# Mutating a nanobody against ribosomal protein eS17

The target is small ribosomal subunit protein eS17 from Saccharolobus islandicus.

Target sequence: MGNIYTKDIKRIVKEIYNQYKDEIKDDYNTNKQIVVRYVDVKSKKVRNRIAGYLTRYYKIMKEKETSPTEEKEEISEEI

Starting nanobody, numbered sequentially along the chain: EVQLVESGGGLVQPGGSLTLSCAASGSTVIFQLMAWYRQAPGKKRELVAGIDVGGSTKYMDSVKGRFTISRDNAKNSVYLQMNSLRAEDTAVYYCAAERLVFDGPFTRRRYWGQGTLVTVSS

Structure prediction before any mutation:
């Protein structure tokens, strides 16, 4: 259903990234375990979505640090 | 299912020291915020000290320089070192912890311990 939680997921992904940056990796399974440790999520599907967004967010942020090529962020920082 | 258990309270003379400990059980989820509150008889509960997951701390003004909060994420525990204790520090001290919950909307859920009494009296 129309990503009713997408705004909340993006917000929590940013919080996880900012708080636990040193533990996050370019690895979905590692990041899934990070999500399990730091967020109480009832739905396995939602947990996997958070982990997926976190991994994508990490890749975007890492790419910006290591590449001089400027690209527009597809993910809004402010809601 | 989350349970917070405080320990280390007791009777101490003015100028003395105590270390409060709080251990969390029933979850492997690391808390975003852990804190100590206190409540003296006839007064409302007040924040004494807080510490976030990254180690950033906050203290009420009257305890700054005397109390030190710390945490051990591996043990899911938070500590309060109380030095230079005064009579006005007499209170029941409560451990509090908050964790992120995603149940649709993003929320923070707070859990409380049952309290440990600190009495500062000559």
């Amino acid at each position: 259903m129309g990503n009713i939680y997408t705004k909340d997921i993006k917000r929590i992904v940013k919080e996880i990234y900012n708080q636990y940056k040193d533990e996050i990796k370019d690895d979905y399974n590692t990041n899934k375990q990070i999500v399990v440790r730091y967020v109480d999520v009832k739905s396995k599907k939602v947990r996997n979505r958070i982990a997926g967004y976190l991994t994508r967010y990490y890749k975007i942020m890492k790419e910006k640090e290591t590449s001089p090529t400027e690209e527009k962020e597809e993910i809004s920082e402010e809601i | 299912e989350v349970q917070l258990v405080e320990s280390g309270g007791g009777l101490v003379q003015p100028g003395g020291s105590l270390t409060l400990s709080c251990a969390a059980s029933g979850s492997t989820v690391i808390f975003q915020l852990m804190a100590w509150y206190r409540q003296a008889p006839g007064k409302k509960r007040e924040l004494v000290a807080g510490i976030d997951v990254g180690g950033s701390t906050k203290y009420m003004d009257s305890v700054k320089g005397r109390f030190t909060i710390s945490r051990d994420n591996a043990k899911n525990s938070v500590y309060l070192q109380m030095n230079s204790l005064r009579a006005e520090d007499t209170a029941v001290y409560y451990c509090a912890a908050e964790r992120l919950v995603f149940d649709g909307p993003f929320t923070r859920r707070r859990y409380w311990g049952q309290g440990t009494l600190v009495t500062v009296s000559s």

All structures here, and whether each change helps or hurts binding, are computational predictions that no measurement has confirmed.

Round 1. The binder takes two CDR3 mutations, V101R and F102I. V101 grazes target D40, while F102 rests against target Y5, V41 and V46 and shares a backbone hydrogen bond with D40. Predicted affinity is lower. No reliable pose emerges; losing the aromatic ring may matter, but the two effects cannot be separated.

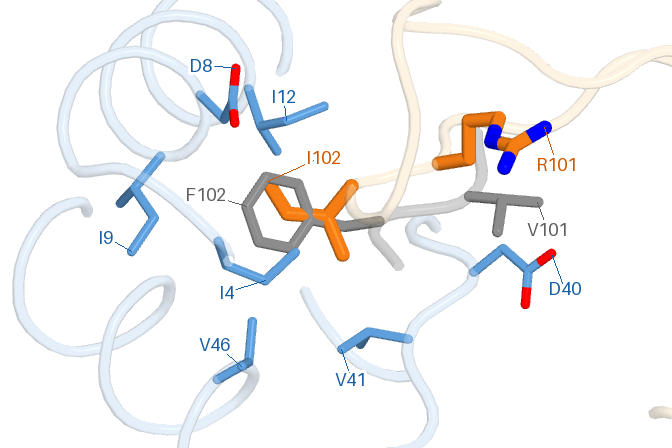
V101R and F102I near target I12, D40, V41 and V46, with old side chains gray, new ones orange and target residues blue. The close-ups each come from a single predicted structure, whose polar contacts are dashed; some don't hold up in repeat predictions, and the text doesn't count them.

Round 2. V29K replaces a CDR1 valine lying against target Y38, and P105K replaces a CDR3 proline that skims target Y5 and D8. The pair is slightly inferior by the score. Its placement is too uncertain to show why.

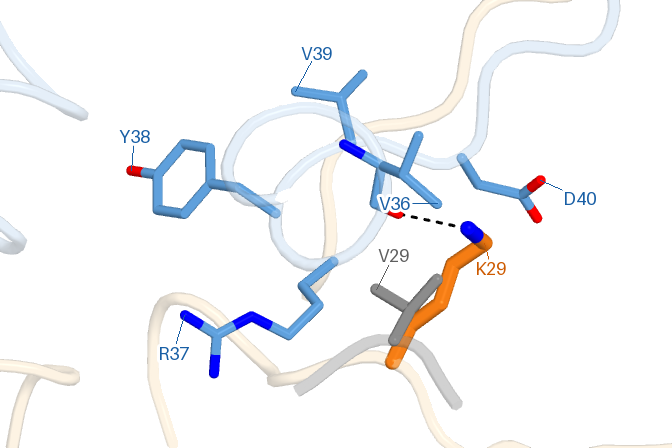
V29K beside target residues V36 through D40.

Round 3. V29R alone changes the valine that meets target Y38. This design is predicted to bind worse. Again there is no dependable pose, though both rounds at this position fit a preference for a compact, nonpolar side chain over a long, charged one.

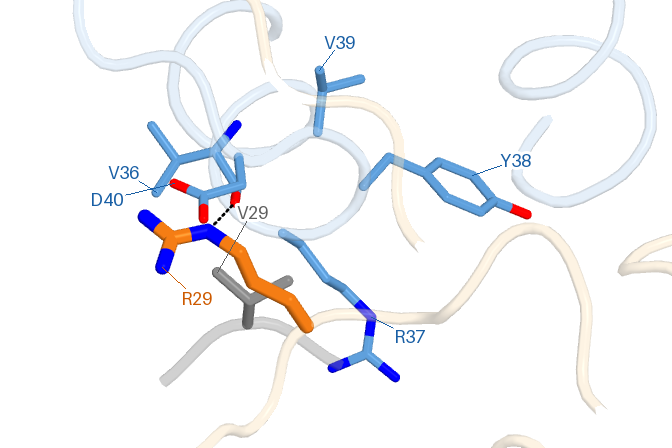
V29R with target R37, Y38 and V39.

Round 4. I30R and Q32T both alter CDR1. I30 touches target Y38 and hydrogen-bonds to target R37, backbone to backbone; Q32 bonds to the backbone of Y38. Predicted affinity is essentially unchanged, and neither mutation is kept. R30 retains the backbone bond and adds a hydrogen bond to Y38, while T32 meets target Q19. Repulsion between R30 and R37 may cancel any gain.

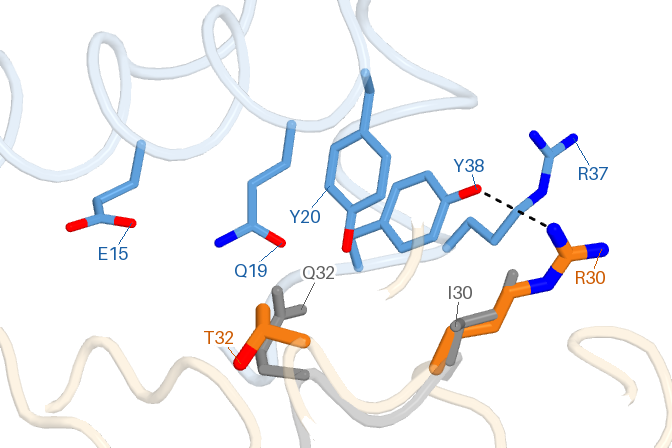
I30R and Q32T near target Q19, Y20, R37 and Y38.

Round 5. In CDR3, L100F enlarges a leucine that contacts target V39 and pairs with the backbone of target D40. G104Y replaces a glycine brushing target Y5. The variant is less likely to bind, by the model. Crowding at either position is plausible, but no trustworthy pose confirms it.

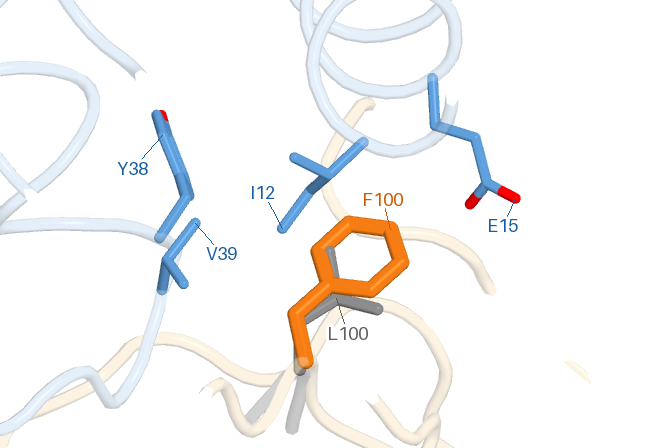
L100F among target I12, E15, Y38 and V39.

Round 6. V101Y puts a ring where valine only grazes target D40. The score hardly moves, so the starting design remains the running best. The pose is uncertain, leaving the tyrosine's role unknown.

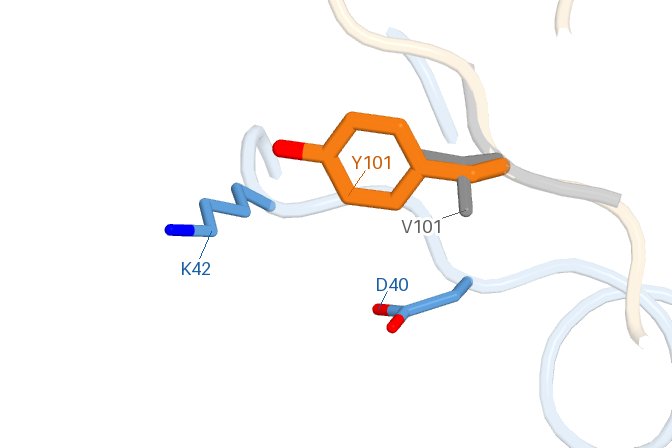
V101Y beside target D40 and K42.

Round 7. Q32V removes the CDR1 amide that hydrogen-bonds to the backbone of target Y38. Predicted affinity is lower. The model settles on no clear pose, but a wholly nonpolar side chain may be a poor match here.

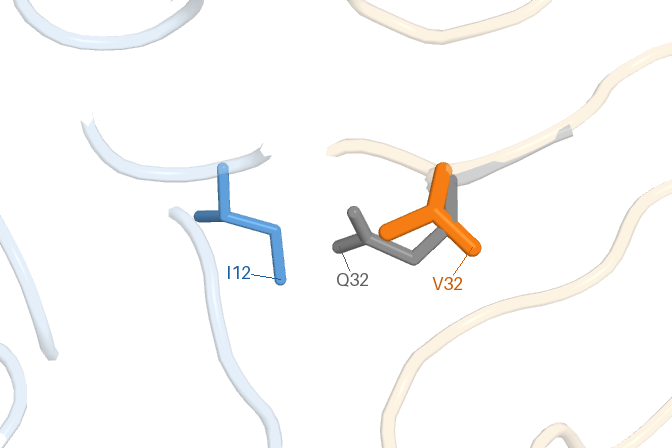
Q32V with target I12, the old binder overlaid on the new pose.

Round 8. Q32T swaps the same glutamine, with its bond to target Y38, for threonine. The design is predicted to bind better and becomes the running best. T32 lightly touches target Q19 and Y20, and binder F106 gains contact with target R11. The glutamine's bond is evidently dispensable. Threonine resembles valine in shape, so its hydroxyl may make the difference, although no specific bond shows this.

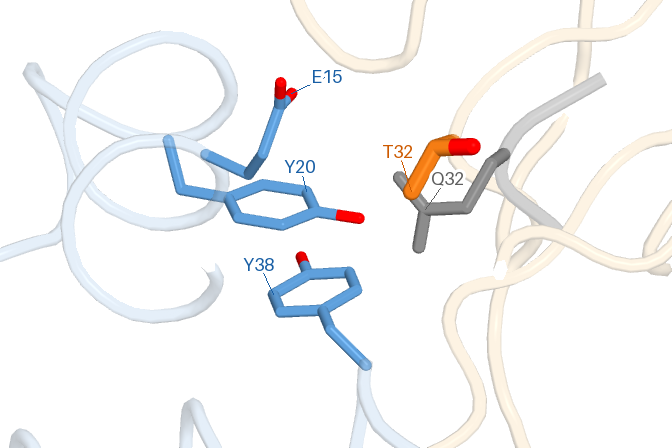
Q32T near target E15, Y20 and Y38.

Round 9. I30M changes the CDR1 residue lying against target R37 and Y38, while F106A removes a CDR3 ring touching target D8, R11, I12 and E15. Predicted affinity is much higher, and both mutations join the running best. M30 preserves the old contacts and backbone bond, whereas A106 has no stable partner. Binder L100 now reaches target I16, and target R11 gains a backbone hydrogen bond from binder P105 and contact with binder T107. Removing the ring may let CDR3 settle more snugly, though methionine could also contribute.

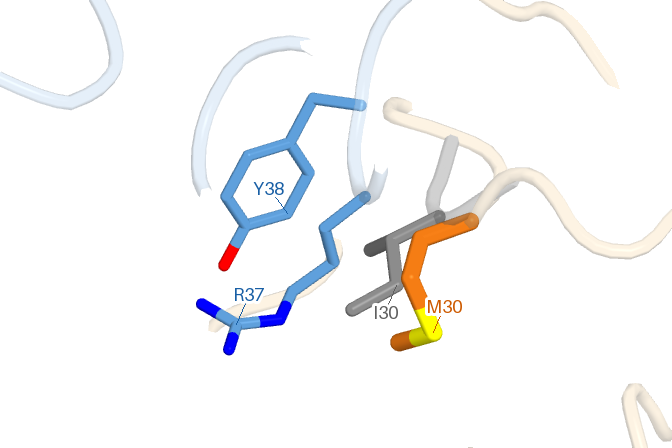
I30M beside target R37 and Y38.

Round 10. M30I restores isoleucine against target R37 and Y38, and G104Y replaces the glycine now skimming target D8 and R11. The result is far inferior by the score. I30 keeps the same partners and Y104 meets target Y5, but binder L100, V101 and F102 lose contact with target I16, D40 and Y5, respectively. These losses suggest that tyrosine disturbs CDR3, though its effect is not isolated.

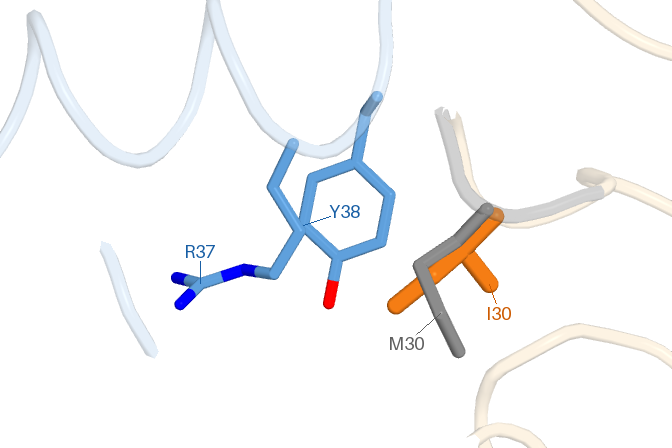
M30I with target R37 and Y38.

Round 11. M30E puts a negative charge in place of the methionine touching target R37 and Y38. The design is predicted to bind worse. E30 forms a salt bridge with R37, yet binder L100 loses target I12 and binder P105 loses its bond to target R11. An exposed salt bridge may offer too little to offset those losses.

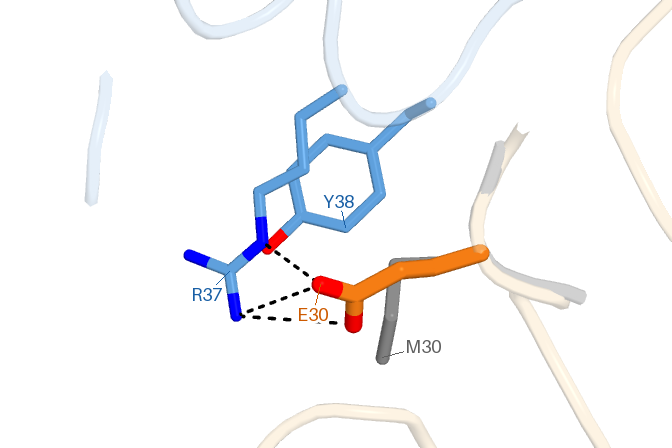
M30E next to target R37 and Y38.

Round 12. M30I, at the contact with target R37 and Y38, is paired with T32V, which removes the hydroxyl from a residue touching target Q19. Predicted affinity is slightly lower. Both positions keep their partners, but contacts slip elsewhere, including binder L100 with target I12. The mild penalty suggests that M30I alone does not explain round 10.

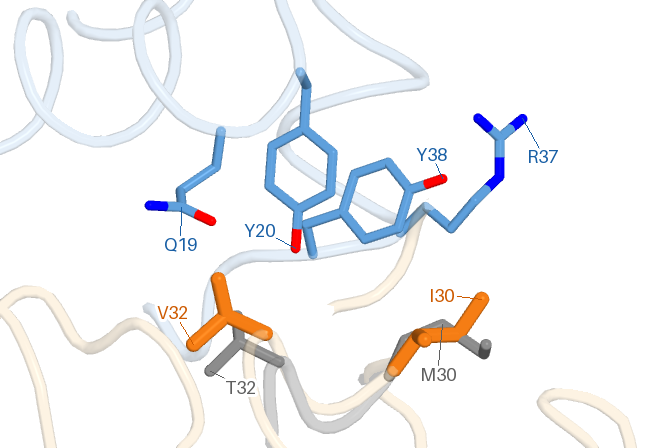
M30I and T32V near target Q19, Y20, R37 and Y38.

Round 13. L100S shortens the CDR3 leucine nestled against target I12, I16 and V39, while T107L replaces a threonine touching target R11, I12 and E15. By the model, this variant is far less likely to bind. It has no reliable pose. Serine probably leaves a hydrophobic patch uncovered, though leucine at 107 may also sit badly among charged neighbors.

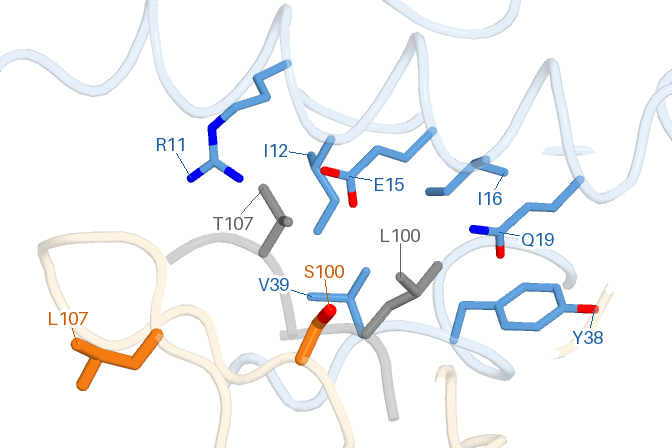
L100S and T107L among target R11, I12, E15, I16 and V39.

Round 14. G104K alone adds a side chain where CDR3 passes lightly over target D8 and R11. Predicted affinity is much lower. K104 touches and hydrogen-bonds to target Y5, but binder L100, V101 and P105 lose their links to target I16, D40 and R11. Together with the tyrosine variants, this suggests that the loop needs glycine's small size or flexibility.

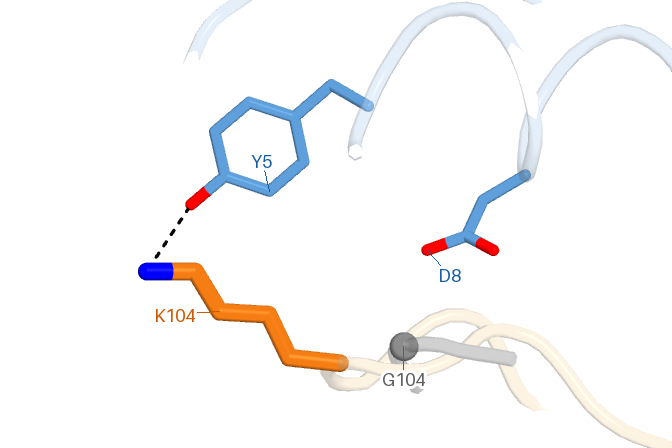
G104K beside target Y5 and D8.

Round 15. T32Y enlarges the CDR1 residue on target Q19, and V101K adds a charge where valine rests on target D40. The pair is predicted to bind far worse. Y32 finds no lasting contact, and K101 touches D40 without a salt bridge. The binder shifts, pulling its V29 away from target Y38, V39 and D40. That displacement probably explains the loss, and either mutation could cause it.

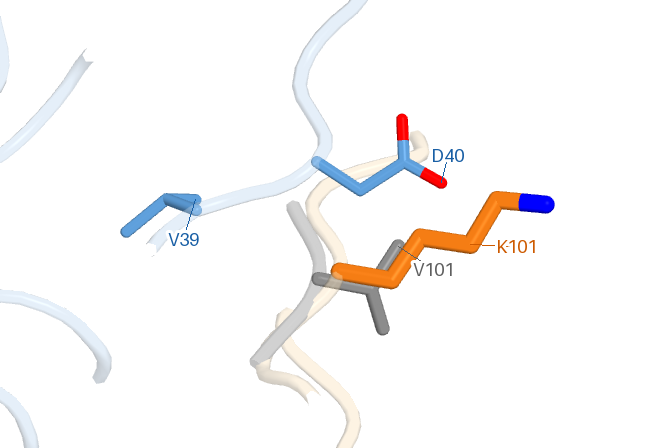
V101K near target V39 and D40.

Round 16. V53T and G54R alter CDR2, where V53 leans on target Y20 and G54 has no consistent partner. The design is slightly superior by the score and becomes the running best. R54 forms a salt bridge with target D22, T53 only brushes target Y20 and Y38, and binder F102 loses target Y5. The new charge pair plausibly outweighs the lost packing, but neither mutation is tested alone.

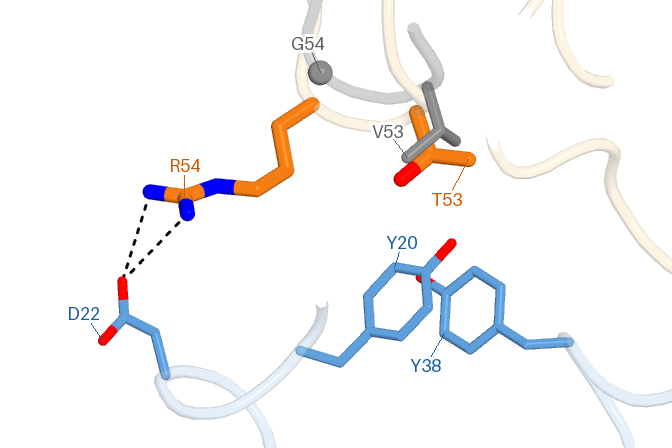
V53T and G54R with target Y20, D22 and Y38.

Round 17. M30R and V101R introduce arginines where methionine meets target R37 and Y38 and valine meets target D40. Predicted affinity is far lower. R30 forms a salt bridge with target E23, and R101 forms one with D40. However, R30 lies near the like-charged R37, and the pose shifts, again separating binder V29 from target Y38, V39 and D40. The bridges apparently cannot compensate for the altered fit.

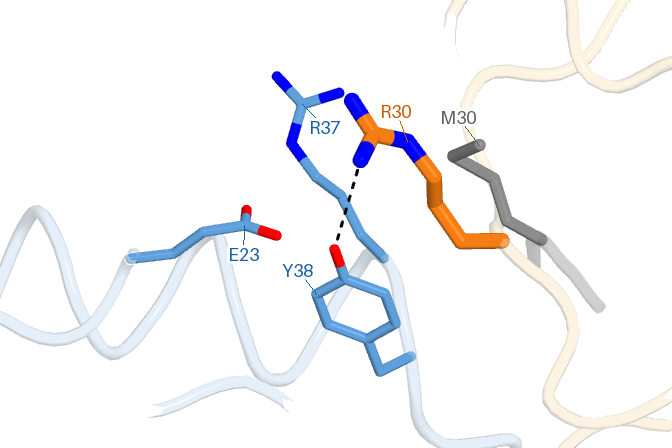
M30R near target E23, R37 and Y38.

Round 18. F102L trims the CDR3 ring surrounded by target M1, D8, I9, I12, V41, V46 and I50, while P105Y replaces the proline skimming target D8 and R11. The variant is less likely to bind, by the model. L102 keeps its backbone bond to target D40 but no longer reaches M1, I12 or V41, and Y105 makes no steady contact. Leucine may underfill the pocket, and losing proline may loosen the loop.

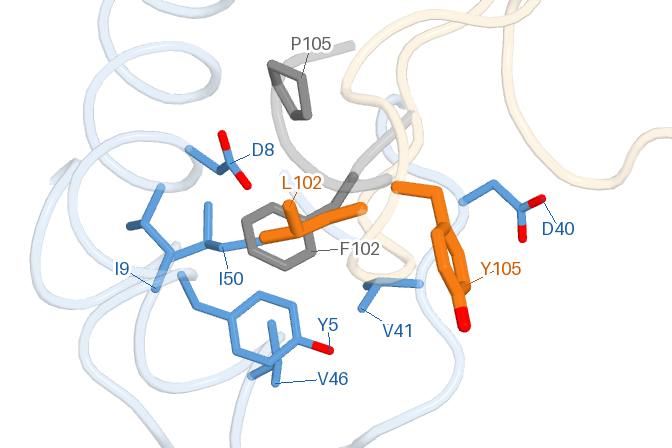
F102L and P105Y among target D8, I9, V41, V46 and I50.

The best design overall comes from round 16 and carries I30M, Q32T, V53T, G54R and F106A. It is predicted to bind far better than the starting nanobody, with a confidently modelled interface.

Final sequence: EVQLVESGGGLVQPGGSLTLSCAASGSTVMFTLMAWYRQAPGKKRELVAGIDTRGSTKYMDSVKGRFTISRDNAKNSVYLQMNSLRAEDTAVYYCAAERLVFDGPATRRRYWGQGTLVTVSS

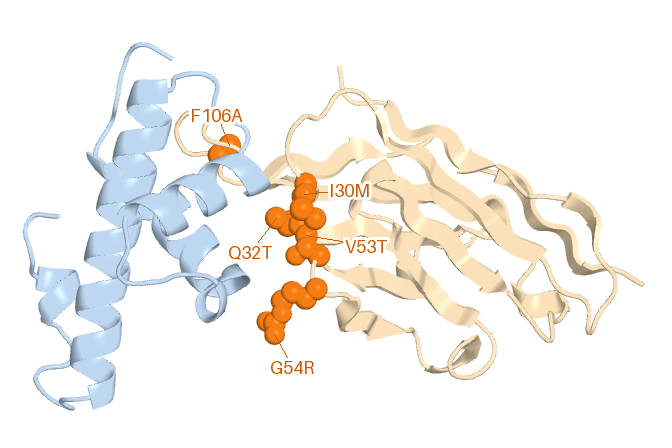
The final complex, with the target pale blue, the binder pale orange and the mutated side chains as orange spheres.

The predictions favor a binder that pairs its backbone with the target's, from position 30 to target R37 and from positions 100 and 102 to target D40. Hydrophobic side chains support those bonds: leucine at 100 against target I16 and V39, phenylalanine at 102 in the pocket around target I9, I12, V41, V46 and I50, and valine at 29 and methionine at 30 on target Y38.

Around this core, the favored design has a small polar threonine at 32, glycine at 104, alanine at 106 and threonine at 107 against the target helix bearing R11 and E15. Binder arginines at 54, 99 and 108 pair with target D22, D40 and E15. The predictions argue against charged residues at 29 and 30 and added bulk at 104. On the weaker evidence of paired mutations, they also disfavor positive charge at 101 and smaller side chains at 100 or 102. A new salt bridge or hydrogen bond is not expected to help if it costs the existing hydrophobic fit.